Changes to a minibinder for pyruvate ferredoxin/flavodoxin oxidoreductase

The target was pyruvate ferredoxin/flavodoxin oxidoreductase from Chloroflexota.

Target sequence: MYHDLIISGSGGQGALFAGQLLAYAAMDAGLQVTWMPSYGPEMRGGTAHCTVIVSDTPIGAPLVRNPQTVIALNRPSLDKYEPLVATGGLLIYNSSLAGREPTRPDIVIVGVPGSDLAREIGDERVLNMVMLGVFLRLKPFLPLEAVCQALERHLGKRQRTLLTLNHAALRRGFNRPAVPVPL

Starting binder sequence: DREIYFFMKEGSKPREFEFDGKKYSVSVEDKDGELKVVVKDEDDNEVDPPSKVPEVDDNGNVVPRVKMKDN

The two are predicted to dock like this:
């Protein structure tokens, strides 16, 4: 079993936090995991992104040029990473902020109105958890409950004000019917 | 430089990884009562001086941060 994932958004959208959460959940499950954060300059509208690799065997290179999965939280991330998704890969994007539809014919594309759903839950800051929940549904190598437990065990003390909303957001994304539209 | 975070349990076996086509291992070792991150190349040579572990939780989980130089 091997998965790689890039999560990308603007600073403050919690792309790095979502990657950390997934890494903690994978570690708790006894999997090998690496997490590589990166971001551009915040003052120039830069992006924050991370690469998460999860495997039940030794991880080779921690760098991924053509990720199997991308979660794009905004338009700049969609523009940067849509071309980089591996053939046969998965693109999950925040349609609330994208301003366009992706057009790659050789990948699975899932549009999620993530910012709208986060507002319905009660706080736009939980966008990242909605989008991660969708990912867990589509790539179910971890139970949703394992990710919820990891959030509380490893990150809950740092995010007490959002803990309940983060759980709700993960469930909303996981339970959302995400059916690709046929051609 | 690239930063790689390994999420592992305290006392786990060294983790192998590849960077720029070369193989390395990362481990957490007790040095004089302090947990240190140790990175070795294929010849068992330490790549950098051992560094402090950035995070240890109440369950003995550690998150070593490994800084790798681009060549």
């Amino acid at each position: 079993m091997y998965h790689d994932l890039i999560i990308s958004g603007s600073g403050g959208q919690g792309a790095l936090f979502a990657g950390q959460l997934l890494a903690y959940a994978a570690m708790d499950a006894g999997l090998q995991v690496t997490w590589m954060p990166s971001y551009g300059p915040e003052m120039r509208g830069g992006t924050a992104h991370c690469t998460v690799i999860v495997s039940d065997t030794p991880i080779g290179a921690p760098l991924v040029r053509n990720p199997q999965t991308v979660i794009a939280l905004n338009r700049p991330s969609l523009d940067k990473y849509e071309p980089l998704v591996a053939t046969g890969g998965l693109l999950i994007y925040n349609s609330s902020l994208a301003g366009r539809e992706p057009t790659r014919p050789d990948i699975v594309i899932v549009g999620v109105p993530g910012s709208d759903l986060a507002r319905e839950i009660g706080d736009e800051r939980v966008l990242n958890m909605v989008m991660l929940g969708v990912f867990l549904r589509l790539k179910p190598f971890l139970p949703l409950e394992a990710v919820c437990q990891a959030l509380e065990r490893h990150l809950g003390k740092r995010q007490r004000t959002l803990l309940t909303l983060n759980h709700a957001a993960l469930r909303r994304g996981f339970n959302r019917p995400a059916v690709p539209v046929p051609l | 430089d690239r930063e790689i975070y390994f999420f592992m349990k305290e006392g786990s076996k060294p983790r192998e990884f590849e960077f720029d086509g070369k193989k390395y291992s990362v481990s957490v070792e007790d040095k004089d009562g302090e947990l240190k991150v140790v990175v070795k190349d294929e010849d068992d040579n330490e790549v950098d001086p051992p560094s402090k572990v950035p995070e240890v939780d109440d369950n003995g989980n550690v998150v070593p941060r490994v800084k790798m130089k681009d060549n």

Nothing here was measured experimentally; all structures and binding effects were computed predictions.

The first design, F19W+N59D, was predicted to be strongly advantageous over the starting binder. On the binder's second strand, F19 had only grazed target P62, whereas tryptophan lay against target M36, P62 and L63. Binder D59, in a loop, came just within reach of target R153. The larger ring covering a hydrophobic patch seemed the likelier cause, though the changes were not separated here. This design became the reference, the base for further changes.

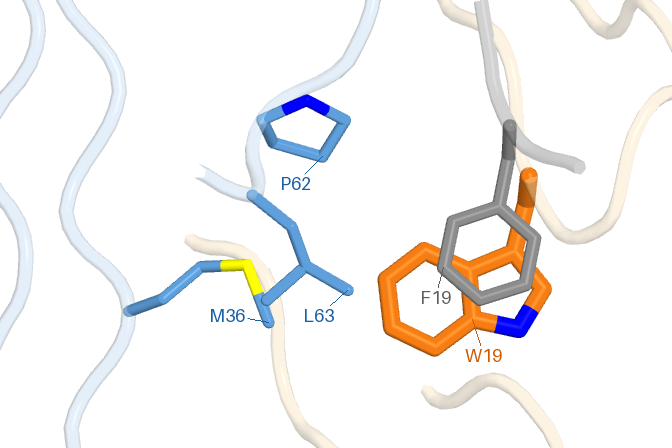
F19W beside target M36, P62 and L63, with the old side chain gray, the new one orange and target residues blue. Each close-up shows one of several predicted models, with close polar atoms joined by dashes; only those that persist from model to model count as bonds in the text.

R15Q was predicted to be tolerated, without benefit, and was not kept. Glutamine preserved the second strand's contact with target Q32 and added a hydrogen bond to the backbone of target V33. Two lost hydrogen bonds may have offset this: binder F7 to target V33, and binder D57 to target H154.

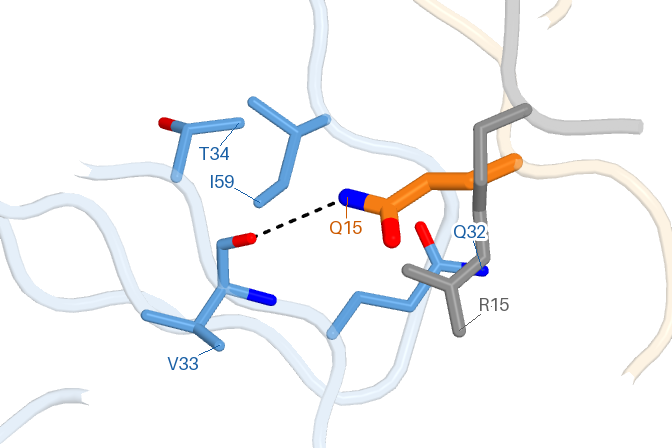
R15Q with target Q32, V33, T34 and I59.

V56A was computed to be favorable and entered the reference. Neither side chain at this fifth-strand position touched the target steadily. Elsewhere, binder F17 met target P62, and binder D57 lost its hydrogen bond to target H154. The contacts gave no clear explanation, so the effect may have been indirect.

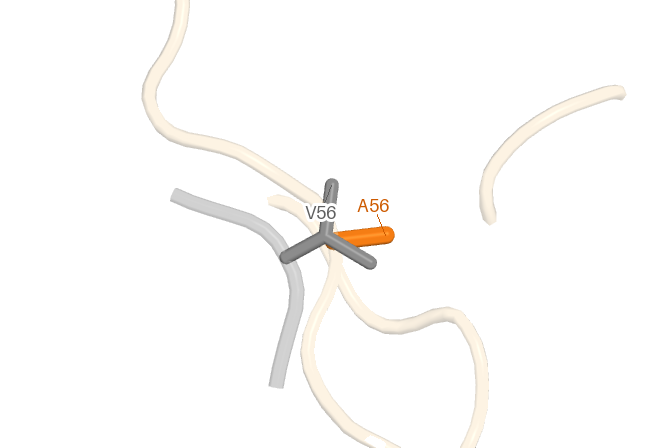
V56A, with no target residue near enough to show.

N61T was predicted to be helpful and was carried forward. On the binder's sixth strand, asparagine had rested against target M27, while threonine reached target Y24 as well. Its methyl group plausibly suited these largely nonpolar helix residues, despite lost contacts from binder F17 and E18 to target P62 and A61.

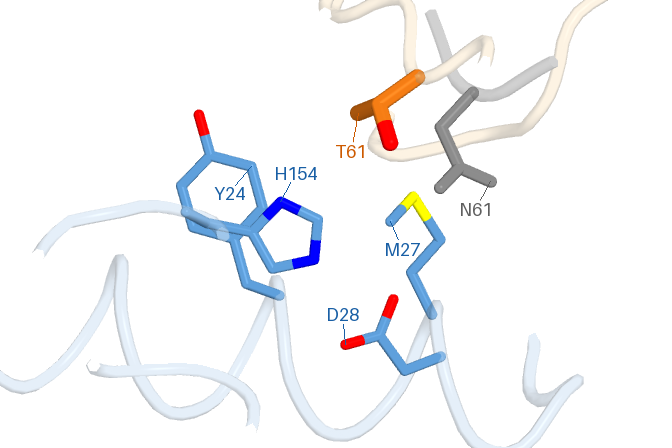
N61T with target Y24, M27, D28 and H154.

E16T was computed to be neutral, leaving the reference unchanged. Glutamate and threonine alike only brushed target loop residues P58 and I59, suggesting that this second-strand side chain contributed little.

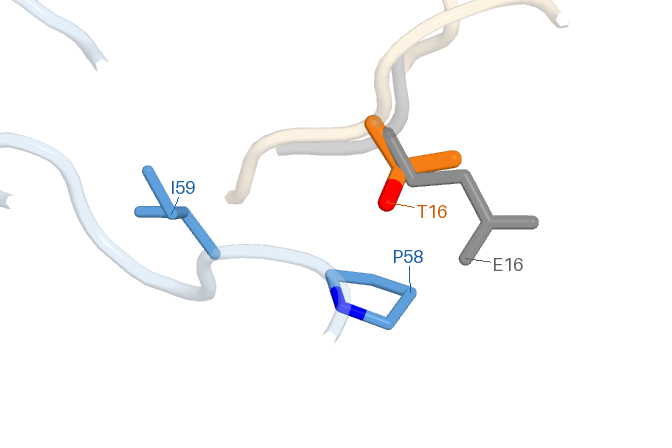
E16T beside target P58 and I59.

M8K+R15Q was predicted to be severely damaging and was dropped. Binder position 8, on the first strand, skimmed target M27 before and after. Binder Q15 again bonded to the backbone of target V33, while binder W19 lost target M36. Since R15Q alone had been tolerated earlier, suspicion fell on exchanging the nonpolar methionine for a charged lysine.

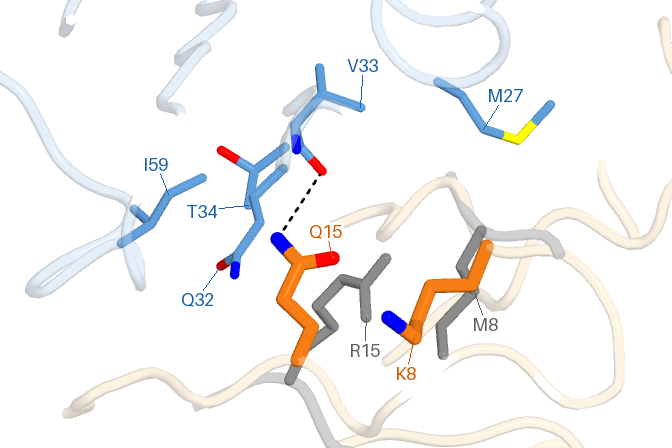
M8K+R15Q with target M27, Q32, V33, T34 and I59.

W19F+T61N was computed to be highly unfavorable, so the reference stood. Phenylalanine gave up the hold on target M36, P62 and L63, and asparagine kept target M27 but lost Y24. Both reversions reduced nonpolar contact, though their shares of the cost were unresolved.

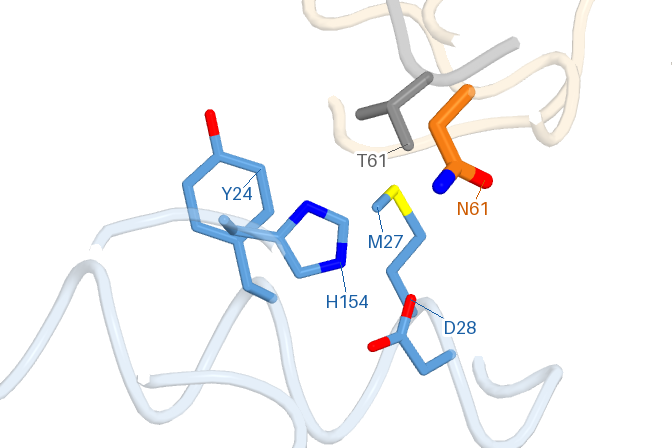
T61N with target Y24, M27, D28 and H154.

R2V+F7S, predicted to be very harmful, was discarded. In the reference, binder R2 had touched target M36, and binder F7 had nestled among target A23, Y24, M27, V33 and W35. The variant could not be placed reliably on the target, so its contacts were unknown. A small polar serine would be expected to fill that hydrophobic pocket poorly, but either first-strand change could have contributed.

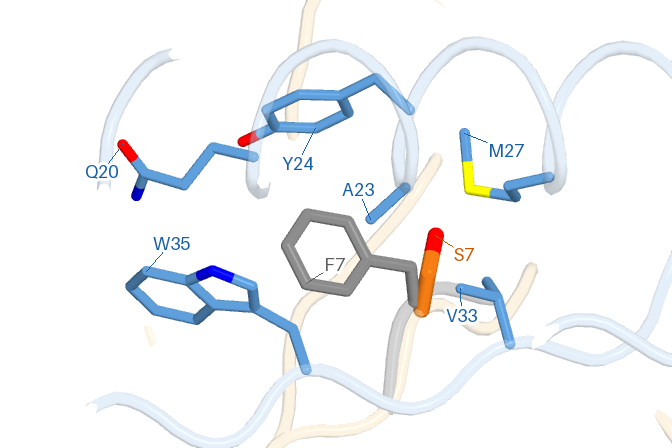
F7S laid onto the reference pose, with target Q20, A23, Y24, M27, V33 and W35.

For K9P+R15E, the computed effect was strongly unfavorable, and neither change was kept. Binder K9 had formed a salt bridge with target D28; proline leaned on target M27 instead. Binder E15 made only glancing contact with target Q32 and V33, where arginine had lain against Q32, and the binder shifted on the target. Lost charge pairing, a strand distorted by proline or the looser contact at position 15 could each have mattered.

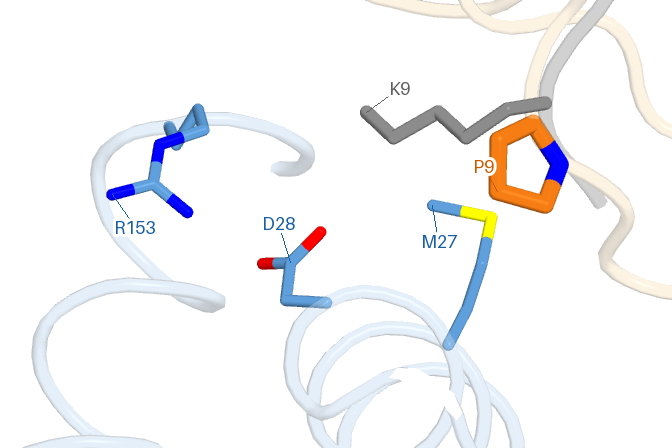
K9P with target M27, D28 and R153.

K13E+P54V was predicted to be advantageous and became the reference. Neither binder position, 13 in a loop or 54 on the fifth strand, had steady target contact before or after. Binder E16 settled against target P58, while binder T61 lost target Y24. These small shifts did not explain the gain, although valine generally suits a strand better than proline does.

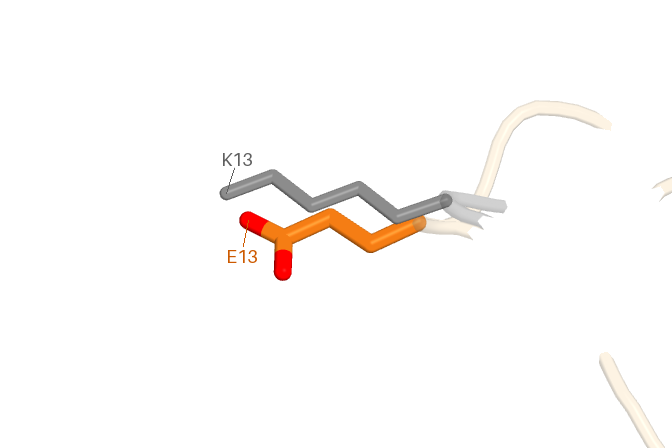
K13E, with no target residue close enough to draw.

E16A was predicted to be harmless but no improvement, and was not adopted. Alanine only grazed target P58 and I59, where glutamate had rested on P58. That newly acquired contact therefore appeared dispensable.

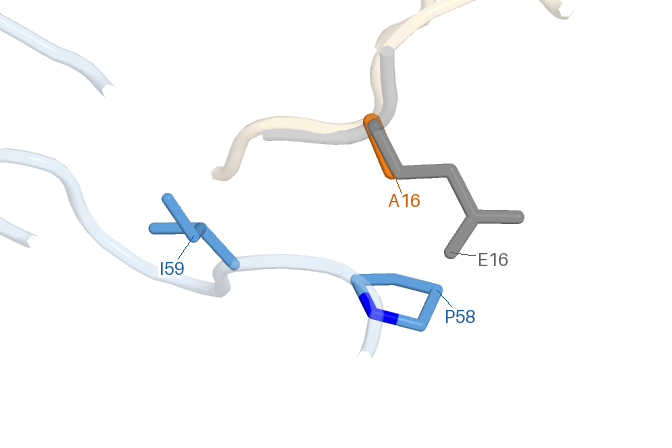
E16A beside target P58 and I59.

F7A was predicted to be severely damaging and was rejected. The binder's phenyl ring had bridged target helix residues A23, Y24 and M27 and target strand residues V33 and W35; alanine retained only M27. New contacts from binder T61 and V63 to target Y24 did not compensate. This single change isolated the importance of F7, most likely as a hydrophobic anchor filling the pocket.

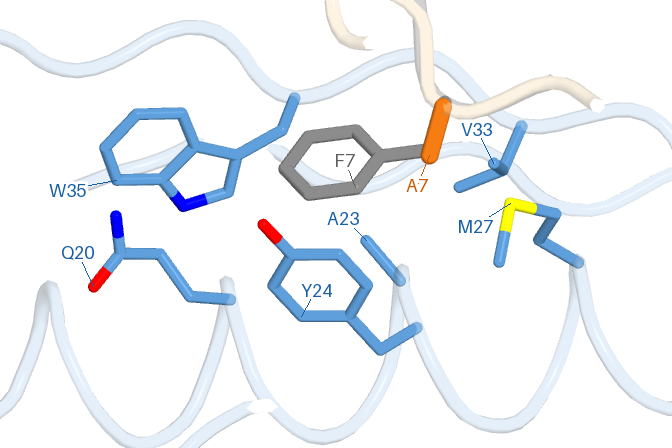
F7A among target Q20, A23, Y24, M27, V33 and W35.

E3L+E16D made no appreciable computed difference, and the reference stayed. On the binder's first strand, leucine skirted target W35, M36 and P37 much as glutamate had, while binder D16 loosened the contact with target P58. Added hydrophobicity apparently offered little where the side chain hardly met the target.

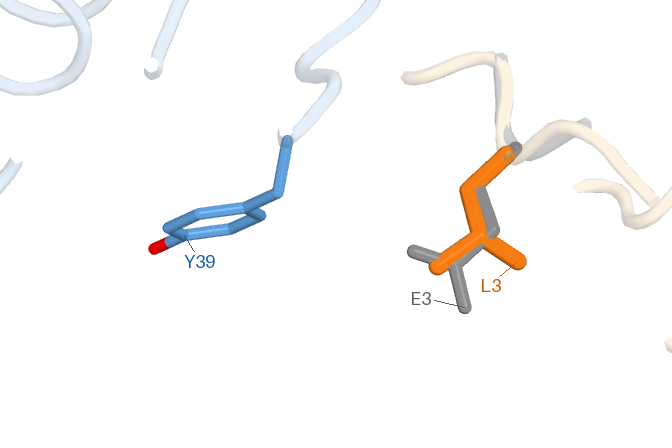
E3L near target Y39.

E16F+W19V was computed to be unfavorable and was set aside. Binder F16 simply maintained the contact with target P58, but V19 had no lasting contact with the target M36, P62 and L63 patch. Valine, though hydrophobic, was probably too short to replace tryptophan.

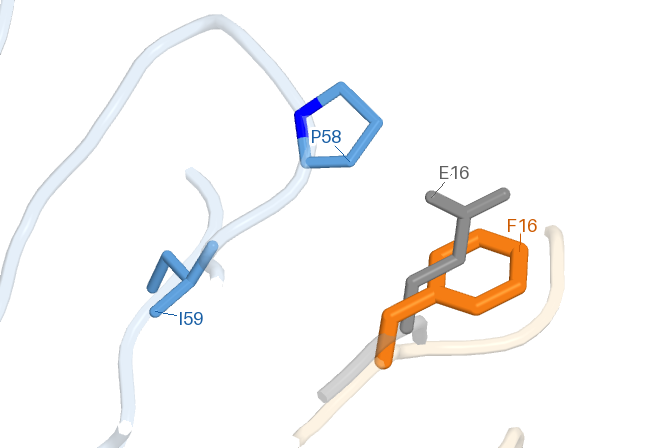
E16F beside target P58 and I59.

I4M was predicted to be harmful, so isoleucine remained. From the binder's first strand, methionine still reached target M36 and P62 but lost target T34. The branched, less flexible isoleucine presumably fitted this surface better.

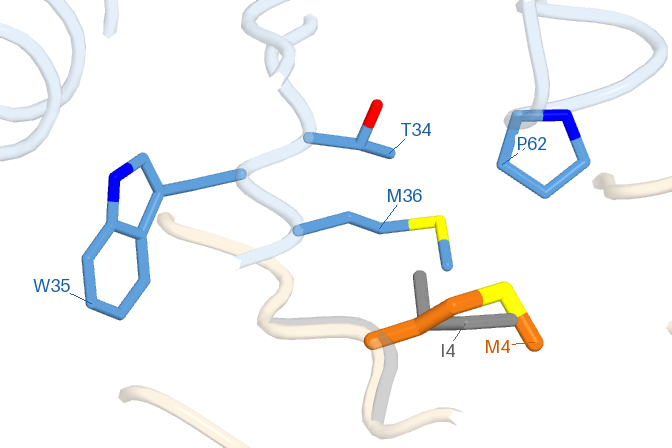
I4M with target T34, W35, M36 and P62.

E16D alone was predicted to be tolerated, with no gain to carry forward. The shorter aspartate kept both the negative charge and the contact with target P58, consistent with a permissive position.

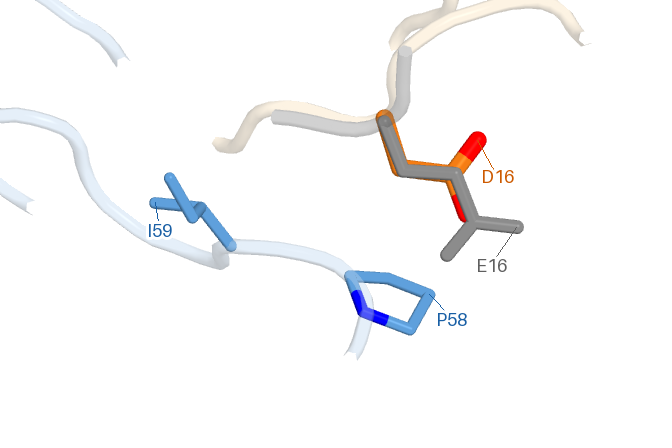
E16D beside target P58 and I59.

E16D+E55D was computed to be about level with the reference and did not replace it. Binder D16 only brushed target P58 and I59. On the fifth strand, binder E55 had both lain against target Y24 and hydrogen-bonded to it; aspartate kept just the bond, suggesting that the extra length was unnecessary.

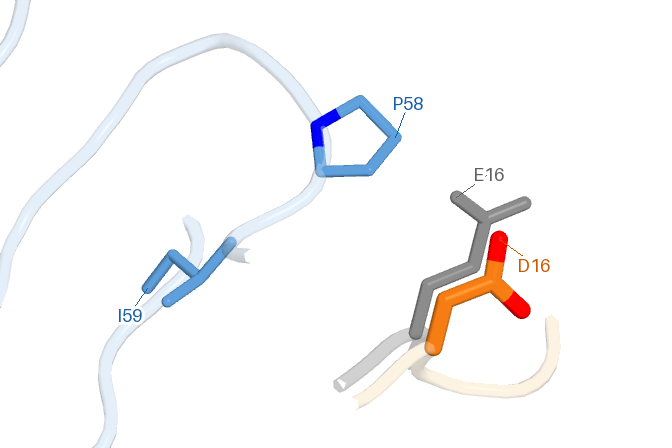
E16D with target P58 and I59.

R15Q+W19F was predicted to be damaging and was not retained. Binder Q15 kept target Q32 and bonded to the backbone of target V33, but binder F19 had no steady target contact, and binder I4 lost target M36. Given the earlier neutrality of R15Q, losing tryptophan was the probable cause.

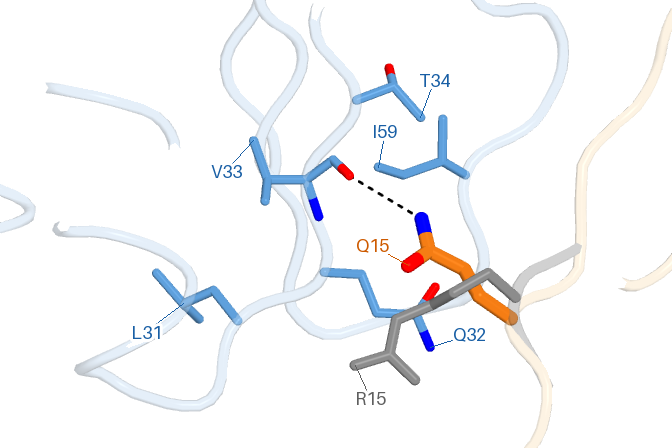
R15Q with target L31, Q32, V33, T34 and I59.

The best design overall carried K13E+F19W+P54V+V56A+N59D+N61T. Together these changes were computed to be highly favorable relative to the start, with a confidently modelled interface.

Final binder sequence: DREIYFFMKEGSEPREFEWDGKKYSVSVEDKDGELKVVVKDEDDNEVDPPSKVVEADDDGTVVPRVKMKDN

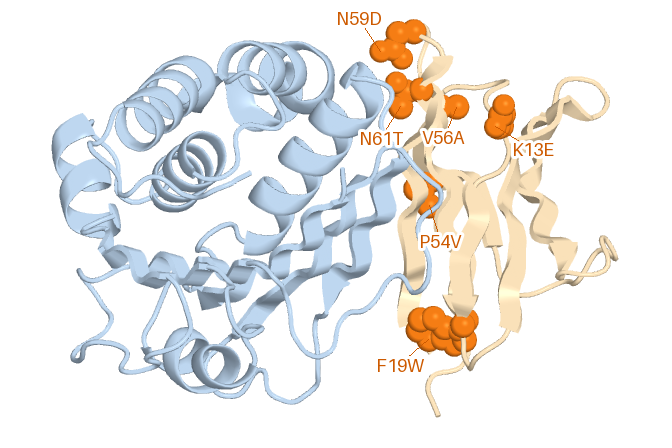
The final complex, with the target pale blue, the binder pale orange and side chains that differ from the start as orange spheres.

The predictions favored a binder whose first two strands made backbone hydrogen bonds to the target, from binder Y5 to target W35 and from binder E18 to target G60, with well-fitted hydrophobic side chains alongside. These were the binder's aromatic F7 in the pocket between target helix and strand, branched I4 against target T34, M36 and P62, and large W19 across target M36, P62 and L63. Threonine was preferred to asparagine at binder position 61, beside target M27, and alanine to valine at position 56, without direct contact. Binder K9 paired with target D28 and binder E55 bonded to target Y24, though neither interaction was tested alone.

Binder position 16 accepted varied side chains, and position 15 accepted glutamine. The predictions argued against shrinking binder F7 or W19 and against replacing I4 with methionine. Less certainly, because the evidence came from paired changes, they also disfavored lysine at binder position 8 and the combination of proline at 9 with glutamate at 15.